Design review: a nanobody against a cohesin domain-containing protein

The target is a cohesin domain-containing protein: MRPVRVTVTGVDVSAPIPIDQYLNPTNVGLGVDILTGTATYTVEHTFDDVFDENFNPATATWFPHPTLQGQVADADGNYAFPPTAVRLNVTVSSGGDVRLNLIQAGAID

The starting nanobody, numbered sequentially rather than by an antibody scheme: QVQLVETGGGLVQPGGSLRLSCTASGFRLYYFSDTWYRQAPGKQRELVAVIEPKLVIPNYTDSVRGRFTISRDNTKNMVYLQMNSLKPEDTAVYYCNVQANGSWGQGTQVTVSS

This is the structural model for those sequences.
Amino acid sequence: MRPVRVTVTGVDVSAPIPIDQYLNPTNVGLGVDILTGTATYTVEHTFDDVFDENFNPATATWFPHPTLQGQVADADGNYAFPPTAVRLNVTVSSGGDVRLNLIQAGAID
Amino acid sequence: QVQLVETGGGLVQPGGSLRLSCTASGFRLYYFSDTWYRQAPGKQRELVAVIEPKLVIPNYTDSVRGRFTISRDNTKNMVYLQMNSLKPEDTAVYYCNVQANGSWGQGTQVTVSS
């Protein structure tokens, strides 16, 4: 199983990473690396239907991860419940590239 | 309703080319990263290429770099995998997916054989 990775340069949000809601129990591993510079980031999750034709991540409801919010250093965490998607939100950056690594292990295939 | 469908596979000779398509229906691909995977018989599914929305240079596994090109057409809600200089080791069922670990479609068979 390879991690899904998204990288954000500067102040921006990543593409949402949809989570497989049918894997039980839910176990989503998260690792965030600050690759360059400095940055403040939050890992966010939503319960909105990201596969709705009218879905727009700018108007969706995003909740901060309970520990991976307002972080300024490399950190790890997890979700033990199934959001519909996860994203990386960088709110402050000074030359910062920030990468979210996400693994959802399962017995699929 | 919500579907990703892979098309464009076939039988080709070594050195040939194919263009695979990943077509989304029921949702907009625009906001998501799209990943092509492949699985040869008796092997684990492996990542081939990833395209992220708008600003990210595509990423490729080493064995296909320089031969395969992933691209996106948001007006058609499609992602493509252009495969050039095909080799027998590229023989596999090819899948596209946007989820971290989701359900897989039927895929599209690519067979490279003389």
């Amino acid at each position: 199983m390879r991690p899904v990775r998204v990288t954000v340069t500067g102040v921006d949000v990543s593409a949402p990473i949809p989570i497989d809601q049918y894997l039980n129990p839910t176990n989503v591993g998260l690792g965030v690396d600050i690759l360059t510079g400095t940055a403040t980031y939050t890992v966010e999750h939503t319960f909105d239907d990201v596969f709705d034709e009218n879905f727009n991540p700018a108007t969706a409801t995003w909740f901060p991860h309970p520990t991976l919010q307002g972080q300024v250093a490399d950190a790890d965490g997890n979700y033990a419940f199934p959001p519909t998607a996860v994203r990386l939100n960088v709110t402050v950056s000074s030359g910062g590239d920030v990468r979210l690594n996400l693994i959802q292990a399962g017995a699929i295939d | 309703q919500v579907q990703l469908v892979e098309t464009g596979g076939g039988l080709v000779q070594p050195g040939g080319s194919l263009r695979l398509s990943c077509t989304a229906s029921g949702f907009r691909l625009y906001y998501f990263s799209d990943t092509w995977y492949r699985q040869a018989p008796g092997k684990q599914r492996e990542l081939v290429a990833v395209i992220e929305p708008k600003l990210v240079i595509p990423n490729y596994t080493d064995s296909v770099r320089g031969r395969f090109t992933i691209s996106r057409d948001n007006t058609k809600n499609m992602v493509y995998l252009q495969m050039n200089s095909l080799k027998p080791e590229d023989t596999a069922v090819y899948y596209c997916n946007v989820q971290a670990n989701g359900s897989w479609g039927q895929g599209t068979q690519v067979t490279v054989s003389s």

Every structure and effect on binding described here comes from computation, not from an experiment.

The first round pairs F27P with S33N in CDR1, yielding a binder predicted to grip the target far less firmly than the starting template. Binder F27 rests against target F51, while binder S33 only grazes target V6 and A15. The variant cannot be placed reliably on the target. Losing an aromatic contact and constraining the loop with proline may be responsible, but the two mutations cannot be separated, and neither is kept.

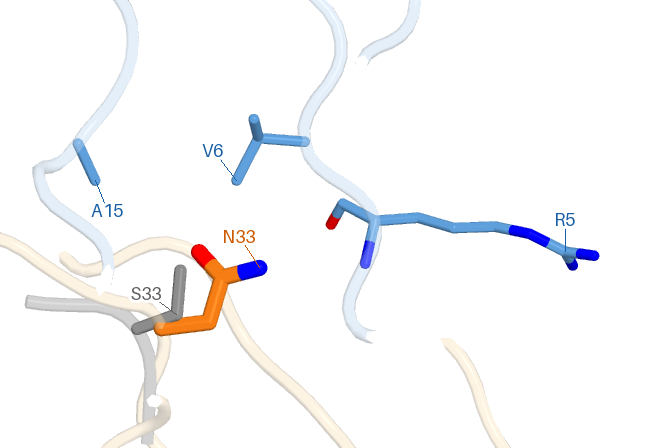
S33N, overlaid on the template's pose near target R5, V6 and A15, with the old side chain gray, the new one orange and target residues blue. Throughout, dashed lines are the polar contacts of just the one model drawn; the text counts only contacts that most of the models share.

With F32V, the binder is predicted to bind much less tightly. Binder F32 sits in a hydrophobic patch formed by target P16, P18, V50, F51 and F55, and with valine no convincing complex emerges. Valine is nonpolar too, but probably too short to span the surface that the ring covers. F32 stays.

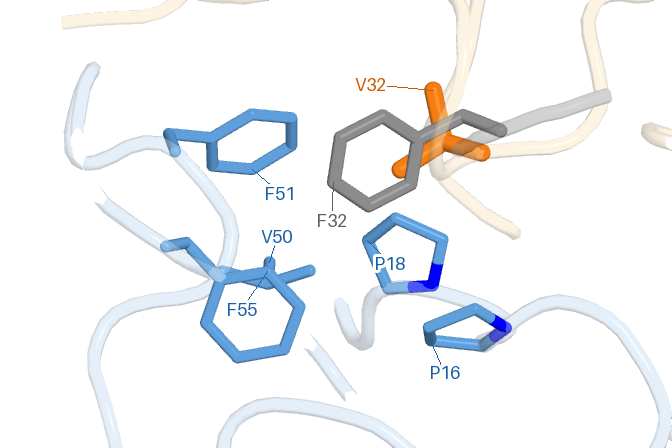
F32V among target P16, P18, V50, F51 and F55.

For this binder, Y31M greatly hinders predicted binding. Binder Y31, in CDR1, lies along target F55, N56 and P57, whereas the methionine variant has no dependable binding mode. A flexible chain is plausibly a poor substitute for a flat ring against phenylalanine and proline. The template is unchanged.

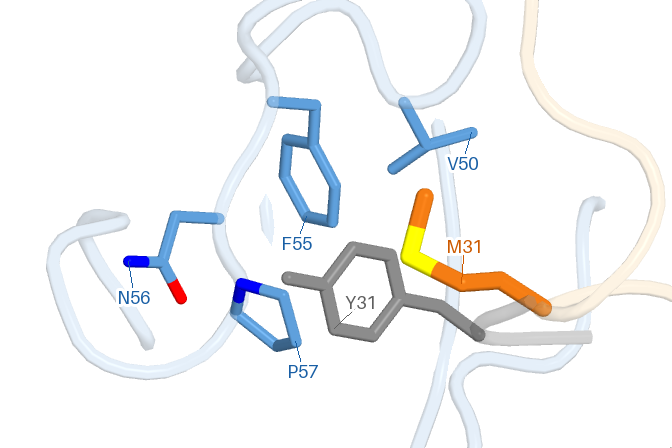
Y31M beside target V50, F55, N56 and P57.

F32D yields a binder expected to hold the target far less firmly than the template. It trades the ring that touches target P16, P18, V50, F51 and F55 for a short carboxylate, and the binder's placement becomes uncertain. Burying a charge among these nonpolar residues would likely be costly. The mutation is dropped.

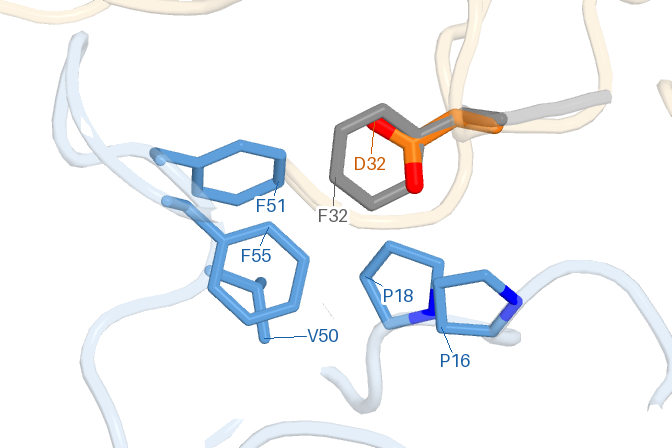
F32D, overlaid on the template's pose among target P16, P18, V50, F51 and F55.

With F32W and E52Y together, modelled binding is much weaker. No trustworthy arrangement is found for the pair. Tryptophan may be too bulky for the patch that binder F32 occupies, and tyrosine removes a CDR2 charge lying at the edge of contact with target R5, V6 and T7. Either could be at fault, and both are discarded.

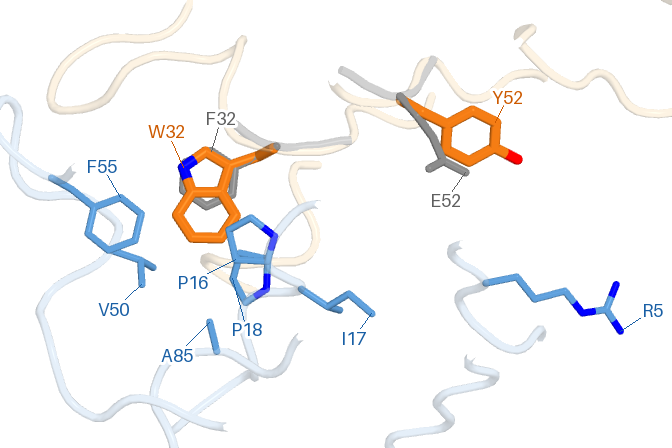
F32W and E52Y, overlaid on the template's pose with target R5, P16, I17, P18, V50, F55 and A85.

F32Y sharply hinders computed binding. It adds only a hydroxyl to the ring nestled among target P16, P18, V50, F51 and F55, yet the binder no longer settles into a clear position. The patch seems to select for both shape and a lack of polarity, perhaps offering the hydroxyl neither room nor a partner. The template keeps F32.

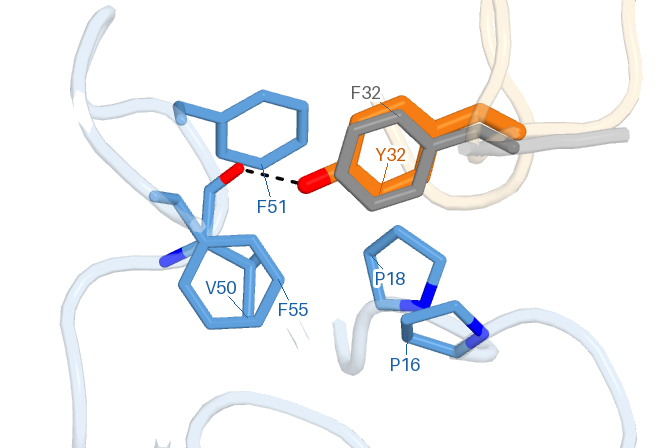
F32Y among target P16, P18, V50, F51 and F55.

Y31W yields a binder predicted to grip the target more firmly than the template. Tryptophan keeps the tyrosine's contacts with target F55, N56 and P57 and adds a hydrogen bond to the backbone of F55. Indole combines a broad aromatic face with an NH donor, which may explain its advantage over both tyrosine and methionine. W31 joins the template.

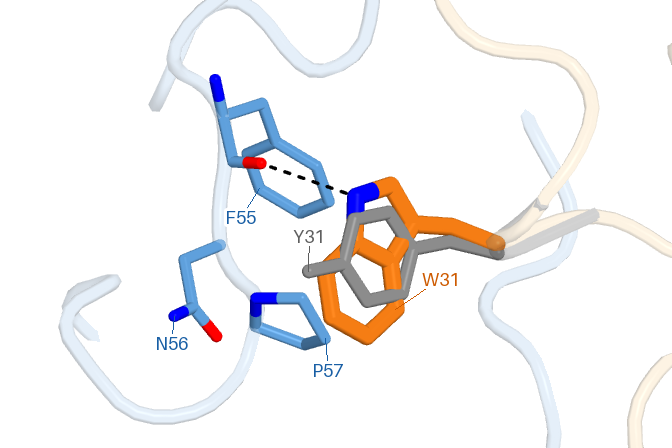
Y31W beside target F55, N56 and P57.

With E52L, the binder is expected to bind far less tightly. Binder E52 only brushes target R5, V6 and T7, and the leucine variant lacks a reliable placement, so direct contacts do not explain a loss this large. Longer-range attraction between the glutamate and target R5 is one possibility. E52 stays.

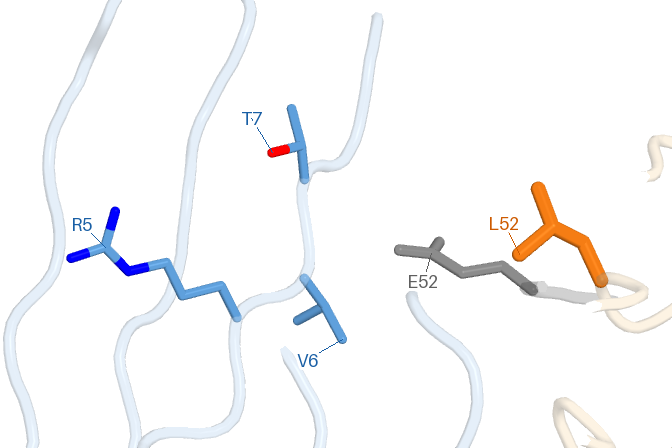
E52L near target R5, V6 and T7.

Combining W31M with V98M strongly hinders predicted binding. The first mutation removes the ring and hydrogen bond donor facing target F55, and the second lengthens a CDR3 side chain that touches target F51. The resulting complex is too uncertain to interpret. Methionine at binder position 31 has already fared badly alone, so this round says little about V98M. Neither is kept.

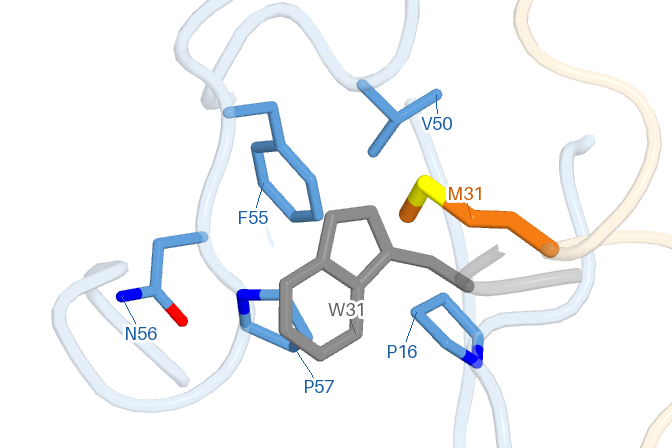
W31M near target P16, V50, F55, N56 and P57.

F32V with E52T yields a binder whose modelled grip is far weaker than the template's. Here binder F32 contacts target P16, P18, V50 and F51, and binder E52 still skims target R5, V6 and T7. The variant finds no well-defined position. Threonine evidently does not rescue F32V, though its own effect is unknown, and both mutations are dropped.

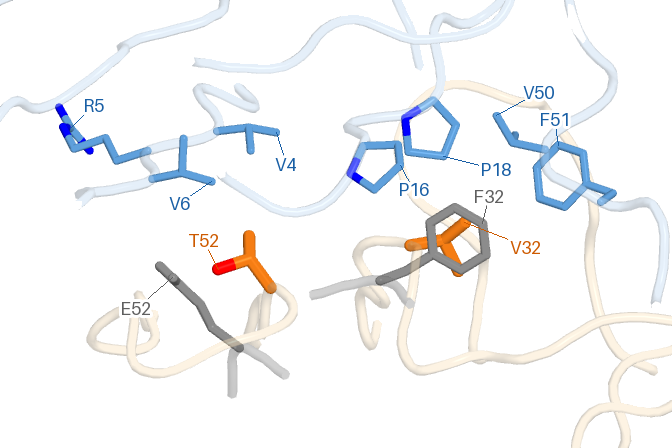
F32V and E52T with target V4, R5, V6, P16, P18, V50 and F51.

With S33L and A100G, the binder is predicted to bind more tightly. Leucine presses against target V6 and A15, nonpolar residues that serine hardly reaches. In CDR3, glycine gives up the alanine's backbone hydrogen bond with target P18 and makes only glancing contacts, while binder N101 loses its packing with target L23 and Q104 and its hydrogen bond to the Q104 backbone.

Elsewhere, binder G26 gains a backbone hydrogen bond with target E53, binder F27 reaches target D52, and binder Q99 meets target V4. This suggests a broader resettling of the interface, and neither mutation can be credited alone. Both enter the template.

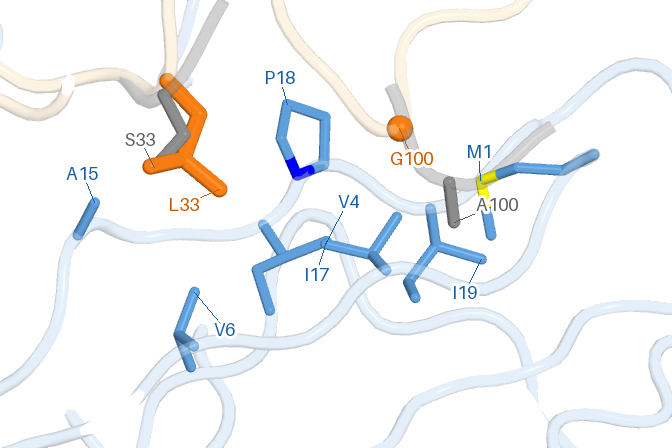
S33L and A100G with target M1, V4, V6, A15, I17, P18 and I19.

For this binder, G26N helps predicted binding. This CDR1 position makes the same main-chain hydrogen bond with target E53 before and after, so the contacts do not explain the gain. Replacing a flexible glycine may steady the loop in its bound shape. N26 is carried forward.

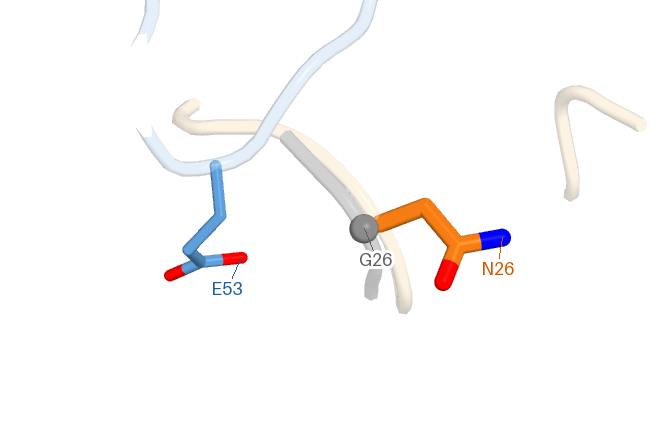
G26N beside target E53.

P53V yields a binder expected to grip the target much less firmly than the template. Binder P53, in CDR2, leans on target A15, and with valine the binding mode is unresolved. Since valine could also offer a small nonpolar contact, the loss may reflect proline's role in shaping the loop. P53 stays.

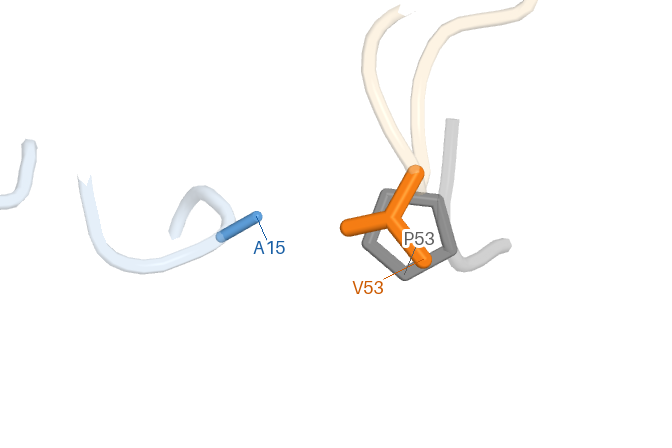
P53V beside target A15.

With F32Q, computed binding is far less tight. The template's ring touches target P16, P18, V50, F51 and F55, while the glutamine variant gives no credible complex. A flexible, polar amide probably suits this patch poorly even without a charge. The template again keeps F32.

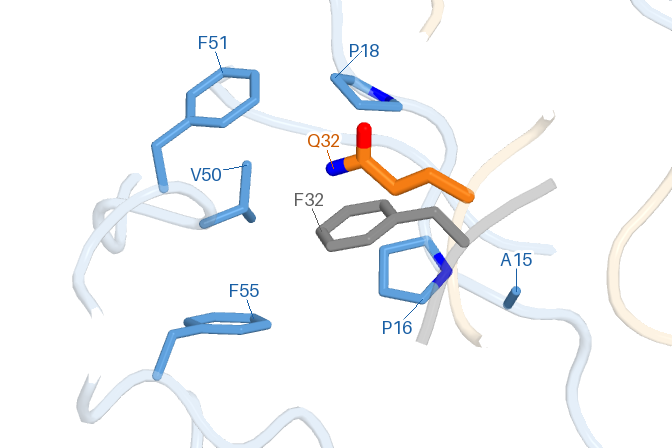
F32Q among target A15, P16, P18, V50, F51 and F55.

K54Y severely hinders modelled binding. Binder K54, in CDR2, lies against target D12 and forms a salt bridge with it. Tyrosine cannot supply the positive charge, which is a likely reason that the variant cannot be positioned with confidence. K54 stays.

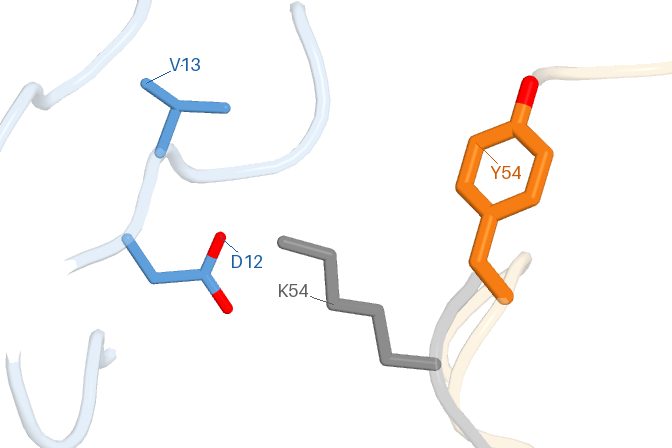
K54Y, overlaid on the template's pose near target D12 and V13.

G100I yields a binder predicted to hold the target far less firmly. In the current template, the backbone of binder G100 hydrogen bonds to target Q104. Isoleucine instead contacts target P18 and I19, and binder N101 loses a contact with target F51. The branched side chain seems to displace CDR3, costing more than its new packing returns. G100 stays.

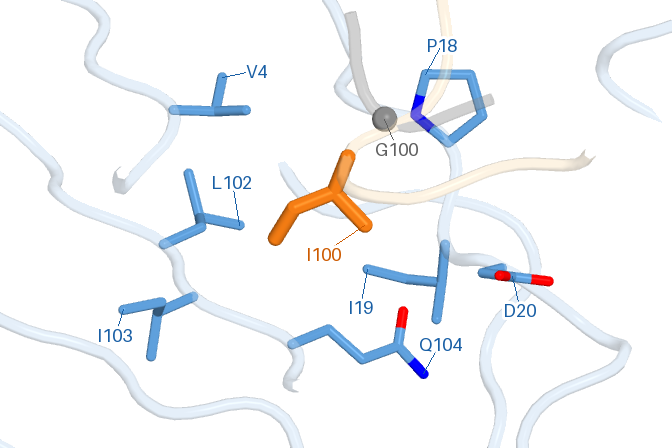
G100I with target V4, P18, I19, D20, L102, I103 and Q104.

The best design carries G26N, Y31W, S33L and A100G. It is predicted to bind far better than the starting nanobody, with moderate confidence in the modelled interface.

Its sequence is: QVQLVETGGGLVQPGGSLRLSCTASNFRLYWFLDTWYRQAPGKQRELVAVIEPKLVIPNYTDSVRGRFTISRDNTKNMVYLQMNSLKPEDTAVYYCNVQGNGSWGQGTQVTVSS

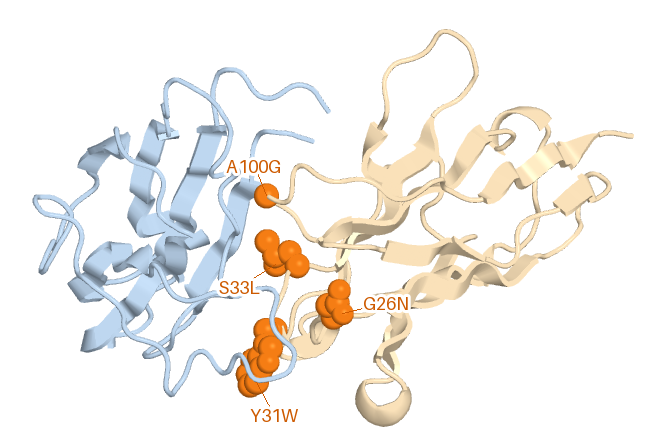
The whole final complex, with the target pale blue, the binder pale orange and the side chains that differ from the start as orange spheres.

The predictions favor a binder whose CDR1 covers the target's loops around P16 to P18 and V50 to P57 with aromatic side chains. Binder position 32 calls for phenylalanine: smaller, polar and charged replacements all fare far worse, as does tyrosine, and tryptophan fares as badly in the pair where it appears. Position 31 does best with tryptophan, which both packs and hydrogen bonds at target F55. Binder V2, F27, V98 and N101 join F32 around target F51, though none of those four is tested alone. Asparagine is favored over glycine at binder position 26, and leucine at 33 is favored in combination with glycine at 100.

Around this core, the predictions favor keeping binder K54 opposite target D12, binder P53 against target A15, and binder E52 despite its faint contacts. Binder R28 adds a modelled salt bridge with target E53, and binder R45 a hydrogen bond to the backbone of target D109, both of untested importance. The changes to avoid are altering the ring at binder position 32, removing the ring at 31, putting hydrophobic residues in place of the charges at 52 and 54, giving up the proline at 53, and adding bulk at 100.